# Substitutions in a minibinder against an EthD family reductase

The target is an EthD family reductase from an Actinomycetes bacterium.

Target sequence: MSKSMLLVLTNPVPGKEAEFEAWYEQQHVPEVLDIPGYVAASRWKKSHLVWPSGRPSVDQSRAALYTVEGDLEEAINALTSRVADGTIVLPDCIDIESIGITPYEFISDTE

Starting minibinder sequence: NKQEEAMKKAFRLAREFLKTSKNKRHKRIVRRLMKKGDNNALLAPLLFQLVRLLEKQEADEAEAHAHAHQ

Structure prediction before any mutation:
């Protein structure tokens, strides 16, 4: 069985953070999990703590990690087509320009 | 296929927006996302959503302006 992860990095529109959190949790995550292959999600907020190395970090303050089972390309196509044709609607509380999306393939679990 | 048609629709909408919008800031934002979509195909579907939101915003602003002058 194929296992993958889709990392979605986002920013709320400044001043609409509460709207963003409510929409993401109450509507968006359930909509994505209804897509075949998307079996779990976790949401994360960027820590105020900074890694001492000084290397650049991501610009986005939020992350959603989706676990994908099955064919990763099919899962990506299912999500992207729903966004592209408006079946999944992105509201004005998410900064669309700064969205970053990266698929990752499973390597191993650690204890 | 449906995904390819949706992508073509999104870029067509974006190009038409660039021809018709008078808002230079909005046009720059759309151009930047089009470029990201060319360099990262996973970001291209967001173009439809961005154009739709900006079209609605420009329409709402035009309506508000028209009412203020009545």
């Amino acid at each position: 069985m194929s296992k993958s992860m889709l990392l979605v990095l986002t920013n709320p529109v400044p001043g609409k953070e509460a709207e963003f959190e409510a929409w993401y949790e109450q509507q968006h995550v359930p909509e994505v999990l209804d897509i075949p292959g998307y079996v779990a999600a976790s949401r994360w907020k960027k820590s105020h703590l900074v890694w001492p190395s000084g290397r650049p970090s991501v610009d986005q303050s939020r992350a959603a990690l989706y676990t994908v089972e099955g064919d990763l390309e099919e899962a990506i196509n299912a999500l992207t087509s729903r966004v592209a044709d408006g079946t999944i609607v992105l509201p004005d509380c998410i900064d669309i320009e700064s969205i970053g999306i990266t698929p990752y393939e499973f390597i191993s679990d650690t204890e | 296929n449906k995904q390819e048609e949706a992508m073509k629709k999104a870029f067509r909408l974006a190009r038409e927006f660039l021809k018709t919008s008078k808002n230079k800031r909005h046009k720059r934002i759309v151009r930047r996302l089009m470029k990201k979509g060319d360099n990262n195909a996973l970001l291209a579907p967001l173009l439809f959503q961005l154009v739709r939101l900006l079209e609605k915003q420009e329409a709402d602003e035009a309506e508000a302006h028209a009412h203020a002058h009545q």

Nothing here has been measured: the structures and outcomes are all computed predictions.

## P45→A, F48→Y and L53→K

All three positions lie on the binder's third helix. P45 rests against target T80, V83 and A84, F48 against target A84, D85 and G86, and L53 against target P91 and I96. With these substitutions, the binder likely ranks far below the starting design, which remains the baseline. The variant cannot be placed reliably on the target, so no contacts single out a cause.

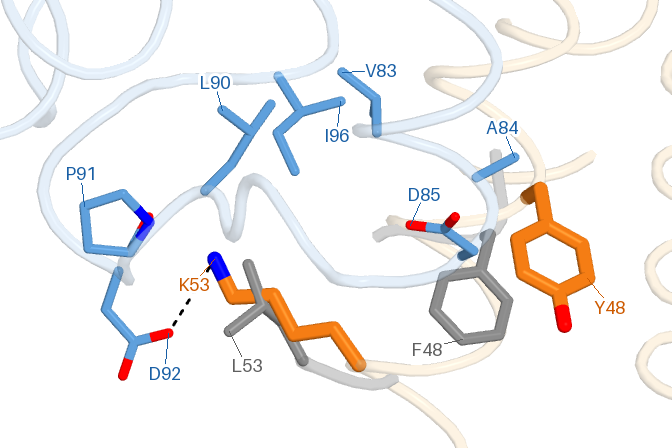
Binder L53→K and F48→Y, old side chains gray and new ones orange, with target residues including A84, D85, P91 and I96 in blue. These views use one predicted model apiece and draw its polar contacts as dashes; only those that persist from model to model count as bonds in the text.

## L43→F and L50→F

Two third-helix leucines become aromatic: L43, which touches I101 on a target strand, and L50, which touches target I96. The complex is predicted to form far less readily. No dependable binding mode emerges, leaving open whether one ring or the pair is responsible.

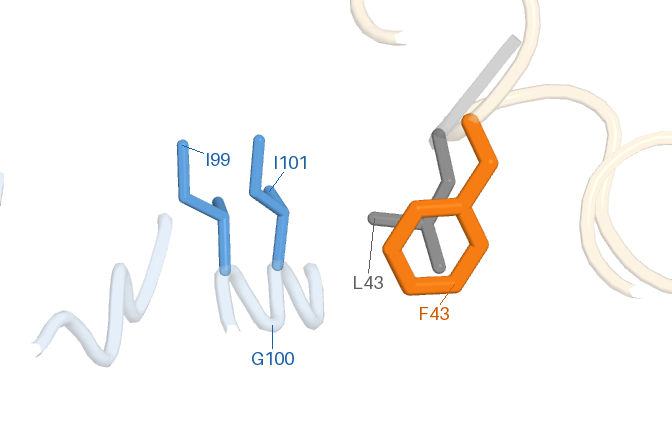
Binder L43→F beside target I99, G100 and I101.

## L33→F and L42→A

Binder L33, on the second helix, only grazes target I96, while L42, on the third, lies against target I76, I101 and P103. These substitutions are predicted to destabilize the complex, and its arrangement becomes uncertain. Alanine probably cannot cover the hydrophobic patch that leucine reaches, though the new phenylalanine may also contribute.

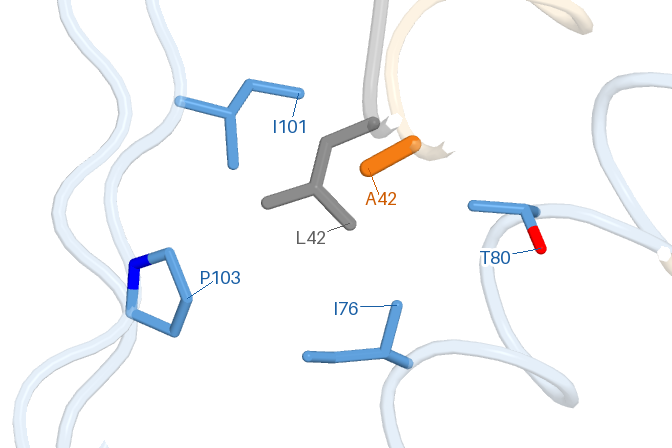
Binder L42→A with target I76, T80, I101 and P103.

## N40→D and L53→E

N40, in a binder loop, brushes target I101, and binder L53 meets target P91 and I96. With both made acidic, the binder likely ranks far below the baseline. It finds no clear placement. One plausible reason is that E53 gives up hydrophobic contact while bringing a negative charge close to target D92.

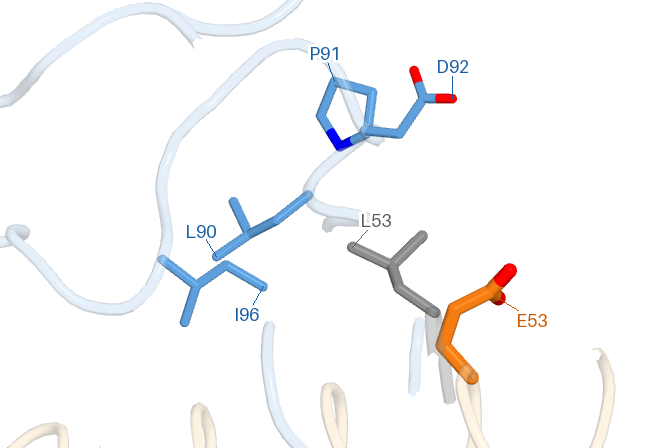
Binder L53→E near target L90, P91, D92 and I96.

## L46→Y and L50→S

A turn apart on the binder's third helix, L46 contacts target I96 and I99, and L50 shares I96. Upon substitution, the complex is expected to form less readily. Its geometry is unresolved, but tyrosine may fit poorly at 46, and serine offers little nonpolar surface to an isoleucine.

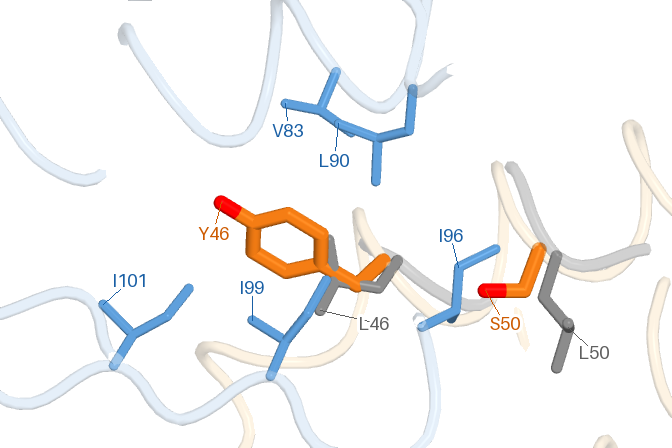
Binder L46→Y and L50→S among target V83, L90, I96, I99 and I101.

## Q3→M, L43→F and P45→A

Q3, on the binder's first helix, hydrogen-bonds to target N77 and T80 and leans on N77 and S81. Binder L43 contacts target I101, and P45 contacts target T80, V83 and A84. Together, the substitutions are predicted to stabilize the complex greatly, and this variant becomes the baseline.

M3 now lies along target T80 and S81, A45 sits against target V83 and A84, and F43 only skims target I99. Methionine may suit the carbon surface of that target helix, and alanine may favor the binder's own helix while staying small. None of the three is tested alone, so the gain belongs to the set.

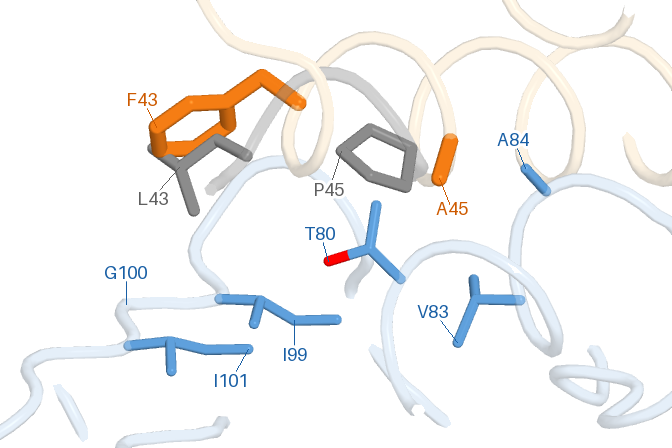
Binder P45→A and L43→F with target T80, V83, A84 and I99 to I101.

## L42→I, A45→Q and F48→I

In the new baseline, binder L42 touches target I101, A45 touches target V83 and A84, and F48 also reaches A84. With these substitutions, the binder likely ranks far below the baseline, and it has no trustworthy position on the target. Glutamine may be too long for the space at 45, although two new β-branched residues could also disturb the packing.

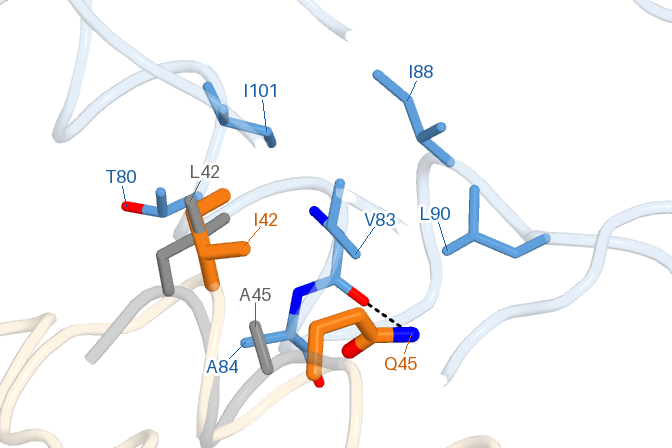
Binder A45→Q and L42→I with target residues including T80, V83, A84 and I101.

## L46→N and Q57→R

Binder L46 rests on target I99, while Q57, farther along the third helix, scarcely reaches target D92. The complex is predicted to form far less readily, with no well-defined interface. I suspect the asparagine, since an amide among hydrophobic side chains loses water with few partners to replace it, but its effect is not isolated.

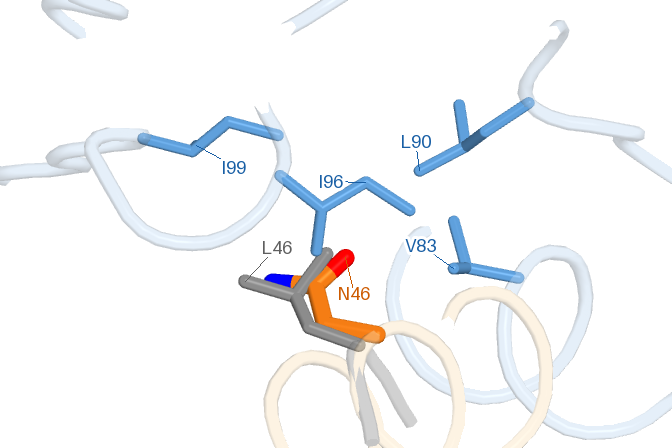
Binder L46→N, overlaid on the earlier design's pose, with target V83, L90, I96 and I99.

## R32→K and L53→K

R32, on the binder's second helix, lies against target E97 and forms a salt bridge with it. Binder L53 contacts target P91, D92 and I96. The two lysines are predicted to stabilize the complex, and both are carried forward.

K53 forms a salt bridge with target D92, hydrogen-bonds to the backbone of target L90, and lays its chain against L90 and I96. K32 hardly reaches target E97. Elsewhere, binder L42 picks up target L79 and F43 picks up target I101, while binder F48 loses its packing against target A84, and Q49 against target V83 and L90. Lysine plausibly suits 53 because it offers a nonpolar stem and a positive tip to a loop that can use both, though K32 may share the credit.

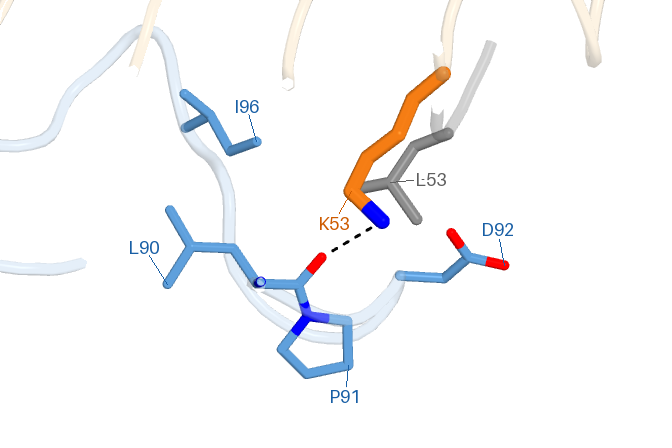
Binder L53→K beside target L90, P91, D92 and I96.

## L42→A, F43→Y and L46→F

Binder L42 now covers target L79, T80 and I101, and F43 shares I101. Binder L46 lightly touches target V83, L90, I96, I99 and I101. With these substitutions, the binder likely ranks far below the baseline. No reliable complex is modelled. Shortening 42 probably removes useful packing, and a rigid ring may not fit at 46; the added hydroxyl at 43 cannot be judged separately.

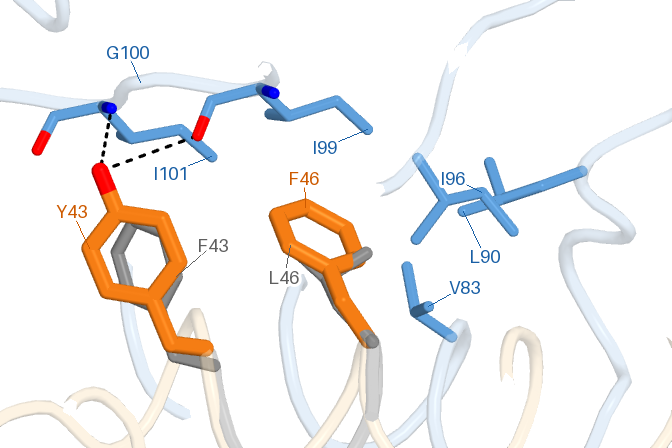
Binder L46→F and F43→Y among target V83, L90, I96 and I99 to I101.

## A6→I and L46→I

A6, on the binder's first helix, just reaches target A84, and binder L46 sits loosely among target V83, L90, I96, I99 and I101. With isoleucine at both, the complex is predicted to form more readily, and the variant becomes the baseline.

I6 settles against target T80 and A84, and I46 against target L90. Binder K2 gains a hydrogen bond to target S81, and Q49 regains target V83. Binder K53 trades its packing against target L90 for a hydrogen bond to the backbone of target P91. The likely explanation is a closer hydrophobic fit, from added bulk at 6, a different branch point at 46, or both.

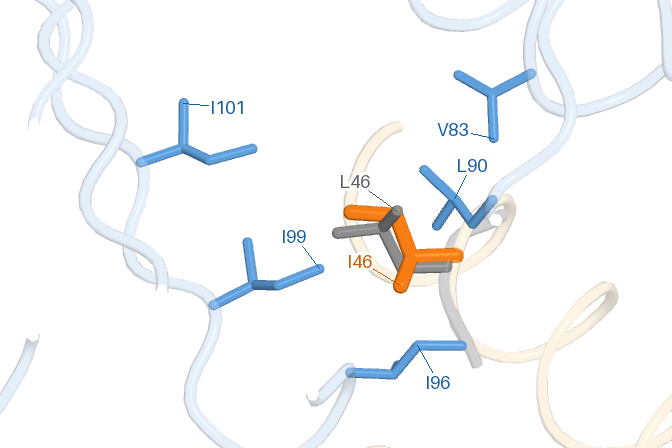
Binder L46→I among target V83, L90, I96, I99 and I101.

## I6→L, L42→V and Q49→T

Binder I6 contacts target T80 and A84, and L42 contacts target L79, T80 and I101. Binder Q49 hydrogen-bonds to the target backbone at V83, I88 and L90. The substitutions are predicted to destabilize the complex severely, leaving its geometry uncertain. Threonine is probably too short to reproduce glutamine's hydrogen bonds, and the reshaped side chains at 6 and 42 may add to the loss.

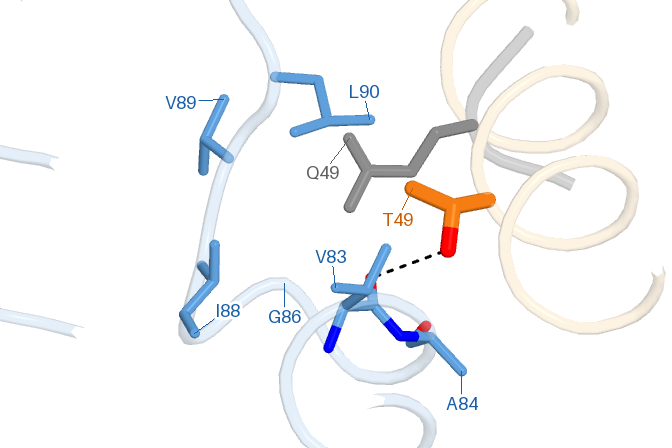
Binder Q49→T with target residues including V83, G86, I88 and L90.

## L50→Y and K53→F

Binder L50 touches target I96, while K53 bonds to the backbone of target L90 and P91 and pairs with D92. With two aromatics here, the binder likely ranks about level with the baseline, which is kept.

Y50 still meets target I96, and F53 lies against target D92 without lysine's polar bonds. Binder L33 gains target I96, A45 gains target T80, and K36 hydrogen-bonds to the backbone of target E97, while Q49 loses its packing against target V83. The scattered gains may offset the losses.

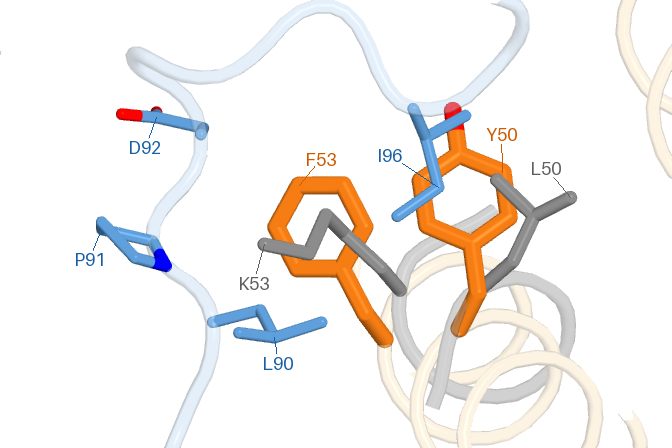
Binder K53→F and L50→Y beside target L90, P91, D92 and I96.

## K32→M and F43→A

In the current baseline, binder K32 lies against target E97 and forms a salt bridge with it, and F43 covers target I99 and I101. Upon substitution, the complex is expected to form less readily.

M32 still touches target E97 but cannot pair with its charge, and A43 makes no consistent contact. Binder K36 also loses its hydrogen bond to the backbone of target I99. The missing polar bonds, the lost hydrophobic cover, or both could explain the decline.

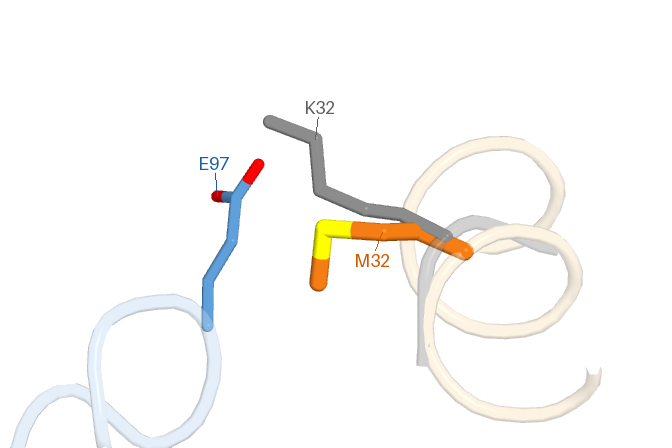
Binder K32→M beside target E97.

## Q49→D and L50→K

Binder Q49 bonds to the backbone of target V83, I88 and L90, and its neighbor L50 rests on target I96. Placing charges here is predicted to destabilize the complex greatly, and no convincing arrangement remains. Aspartate is shorter than glutamine and cannot donate hydrogen bonds to backbone carbonyls, which may matter most, though lysine could also be a poor partner for target I96.

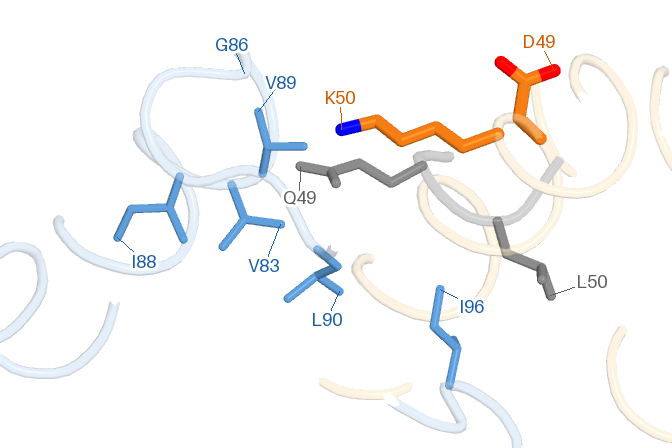
Binder Q49→D and L50→K, overlaid on the earlier design's pose, with target residues including V83, I88, L90 and I96.

## M3→Y, K36→V and F43→I

Each binder helix takes one substitution. M3 lies on target N77 and T80, K36 bonds to the backbone of target I99, and F43 covers target I99 and I101. The variant likely ranks far below the baseline as a binder, and its placement is unclear. Valine cannot supply lysine's hydrogen bond, but altered packing at 3 or 43 could matter as much.

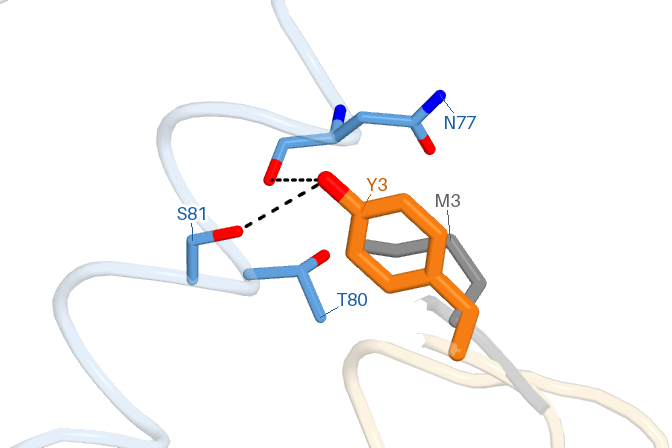
Binder M3→Y with target N77, T80 and S81.

## K2→T and A41→E

Binder K2 hydrogen-bonds to target S81, and A41, early in the third helix, grazes target T80. The complex is predicted to form less readily. T2 only brushes target S81, and E41 stays at the margin of target T80. Threonine seems too short to keep the hydrogen bond, while glutamate adds a charge with no evident partner.

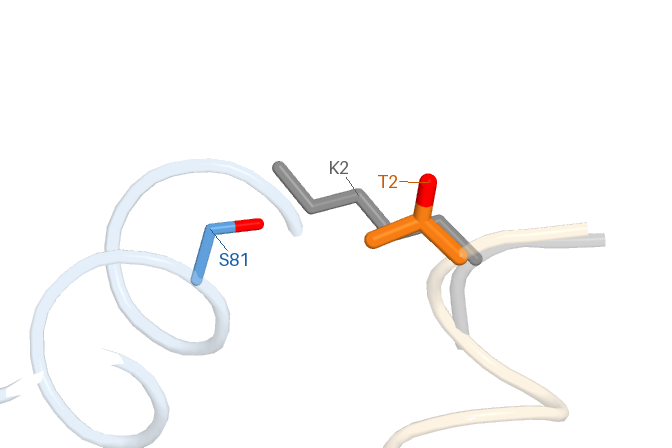
Binder K2→T beside target S81.

## M3→K and A45→W

Both binder residues face the same target helix, M3 at N77 and T80, and A45 at V83 and A84. The substitutions are predicted to destabilize the complex sharply. There is no dependable interface to inspect, but tryptophan probably needs more room than this close approach allows, and lysine places a charge where methionine packs.

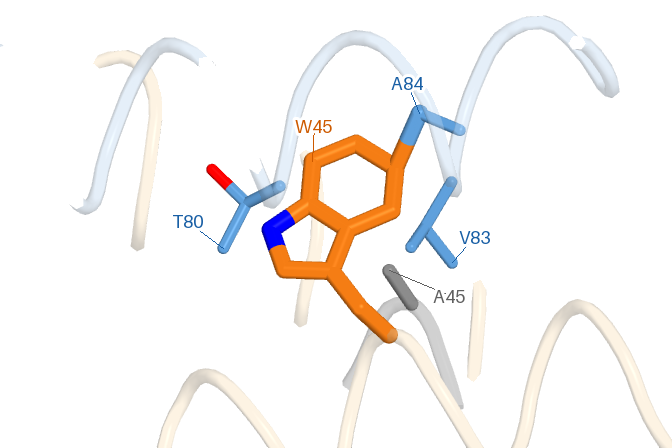
Binder A45→W with target T80, V83 and A84.

## A45→F and L50→M

Binder A45 sits against target V83 and A84, and L50 against target I96. With these substitutions, the binder likely ranks far below the baseline and cannot be positioned with confidence. Crowding at 45 would fit the glutamine and tryptophan variants too, although each carries other substitutions.

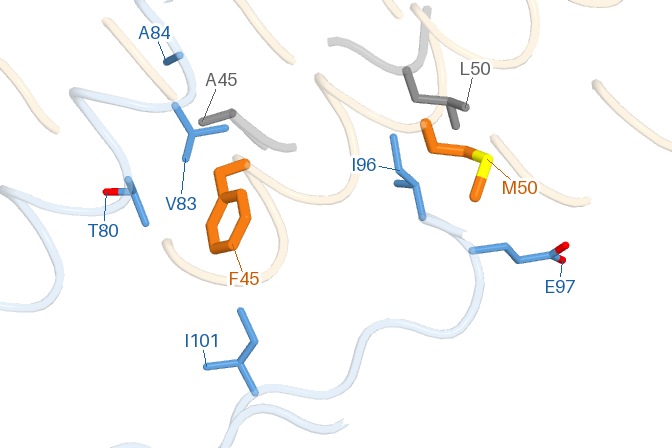
Binder A45→F and L50→M with target residues including T80, V83, A84 and I96.

## The design carrying Q3→M, A6→I, R32→K, L43→F, P45→A, L46→I and L53→K

The best design overall is the baseline set by A6→I and L46→I. It is predicted to bind far better than the starting design, and its interface is modelled with confidence.

Final sequence: NKMEEIMKKAFRLAREFLKTSKNKRHKRIVRKLMKKGDNNALFAAILFQLVRKLEKQEADEAEAHAHAHQ

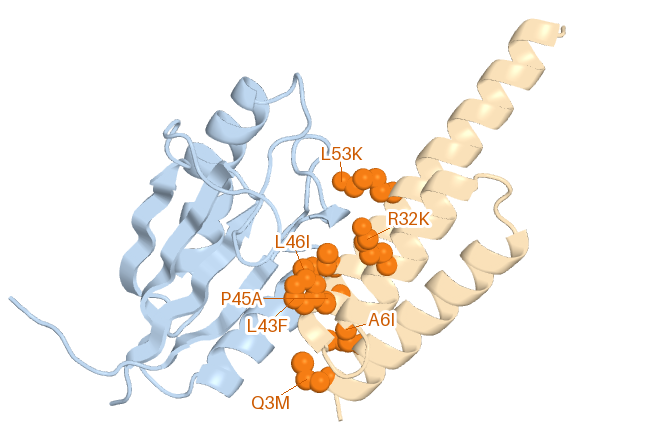
The whole final complex, with the target pale blue, the binder pale orange and side chains that differ from the start as orange spheres.

The predictions favor an interface built around the binder's third helix. Its hydrophobic face has leucine at 42 against target L79, T80 and I101, phenylalanine at 43 over target I99 and I101, and a small alanine at 45 against target V83 and A84. Isoleucine at 46 meets target L90, and leucine at 50 meets target I96. The target's loop takes polar partners: glutamine at 49 for its backbone, and lysine at 53 for both backbone and D92. Tyrosine at 50 with phenylalanine at 53 does about as well.

Around that core, the predictions favor nonpolar M3 and I6 against the target helix bearing T80, and long basic side chains at binder positions 2, 28, 32 and 36 to reach target S81, E97 and the I99 backbone. They disfavor variants with bulk at 45, smaller or β-branched residues at 42, aromatic or polar residues at 46, shorter side chains at 49, or an acid at 53. Because every variant combines substitutions, each of these preferences is an inference from the overall pattern.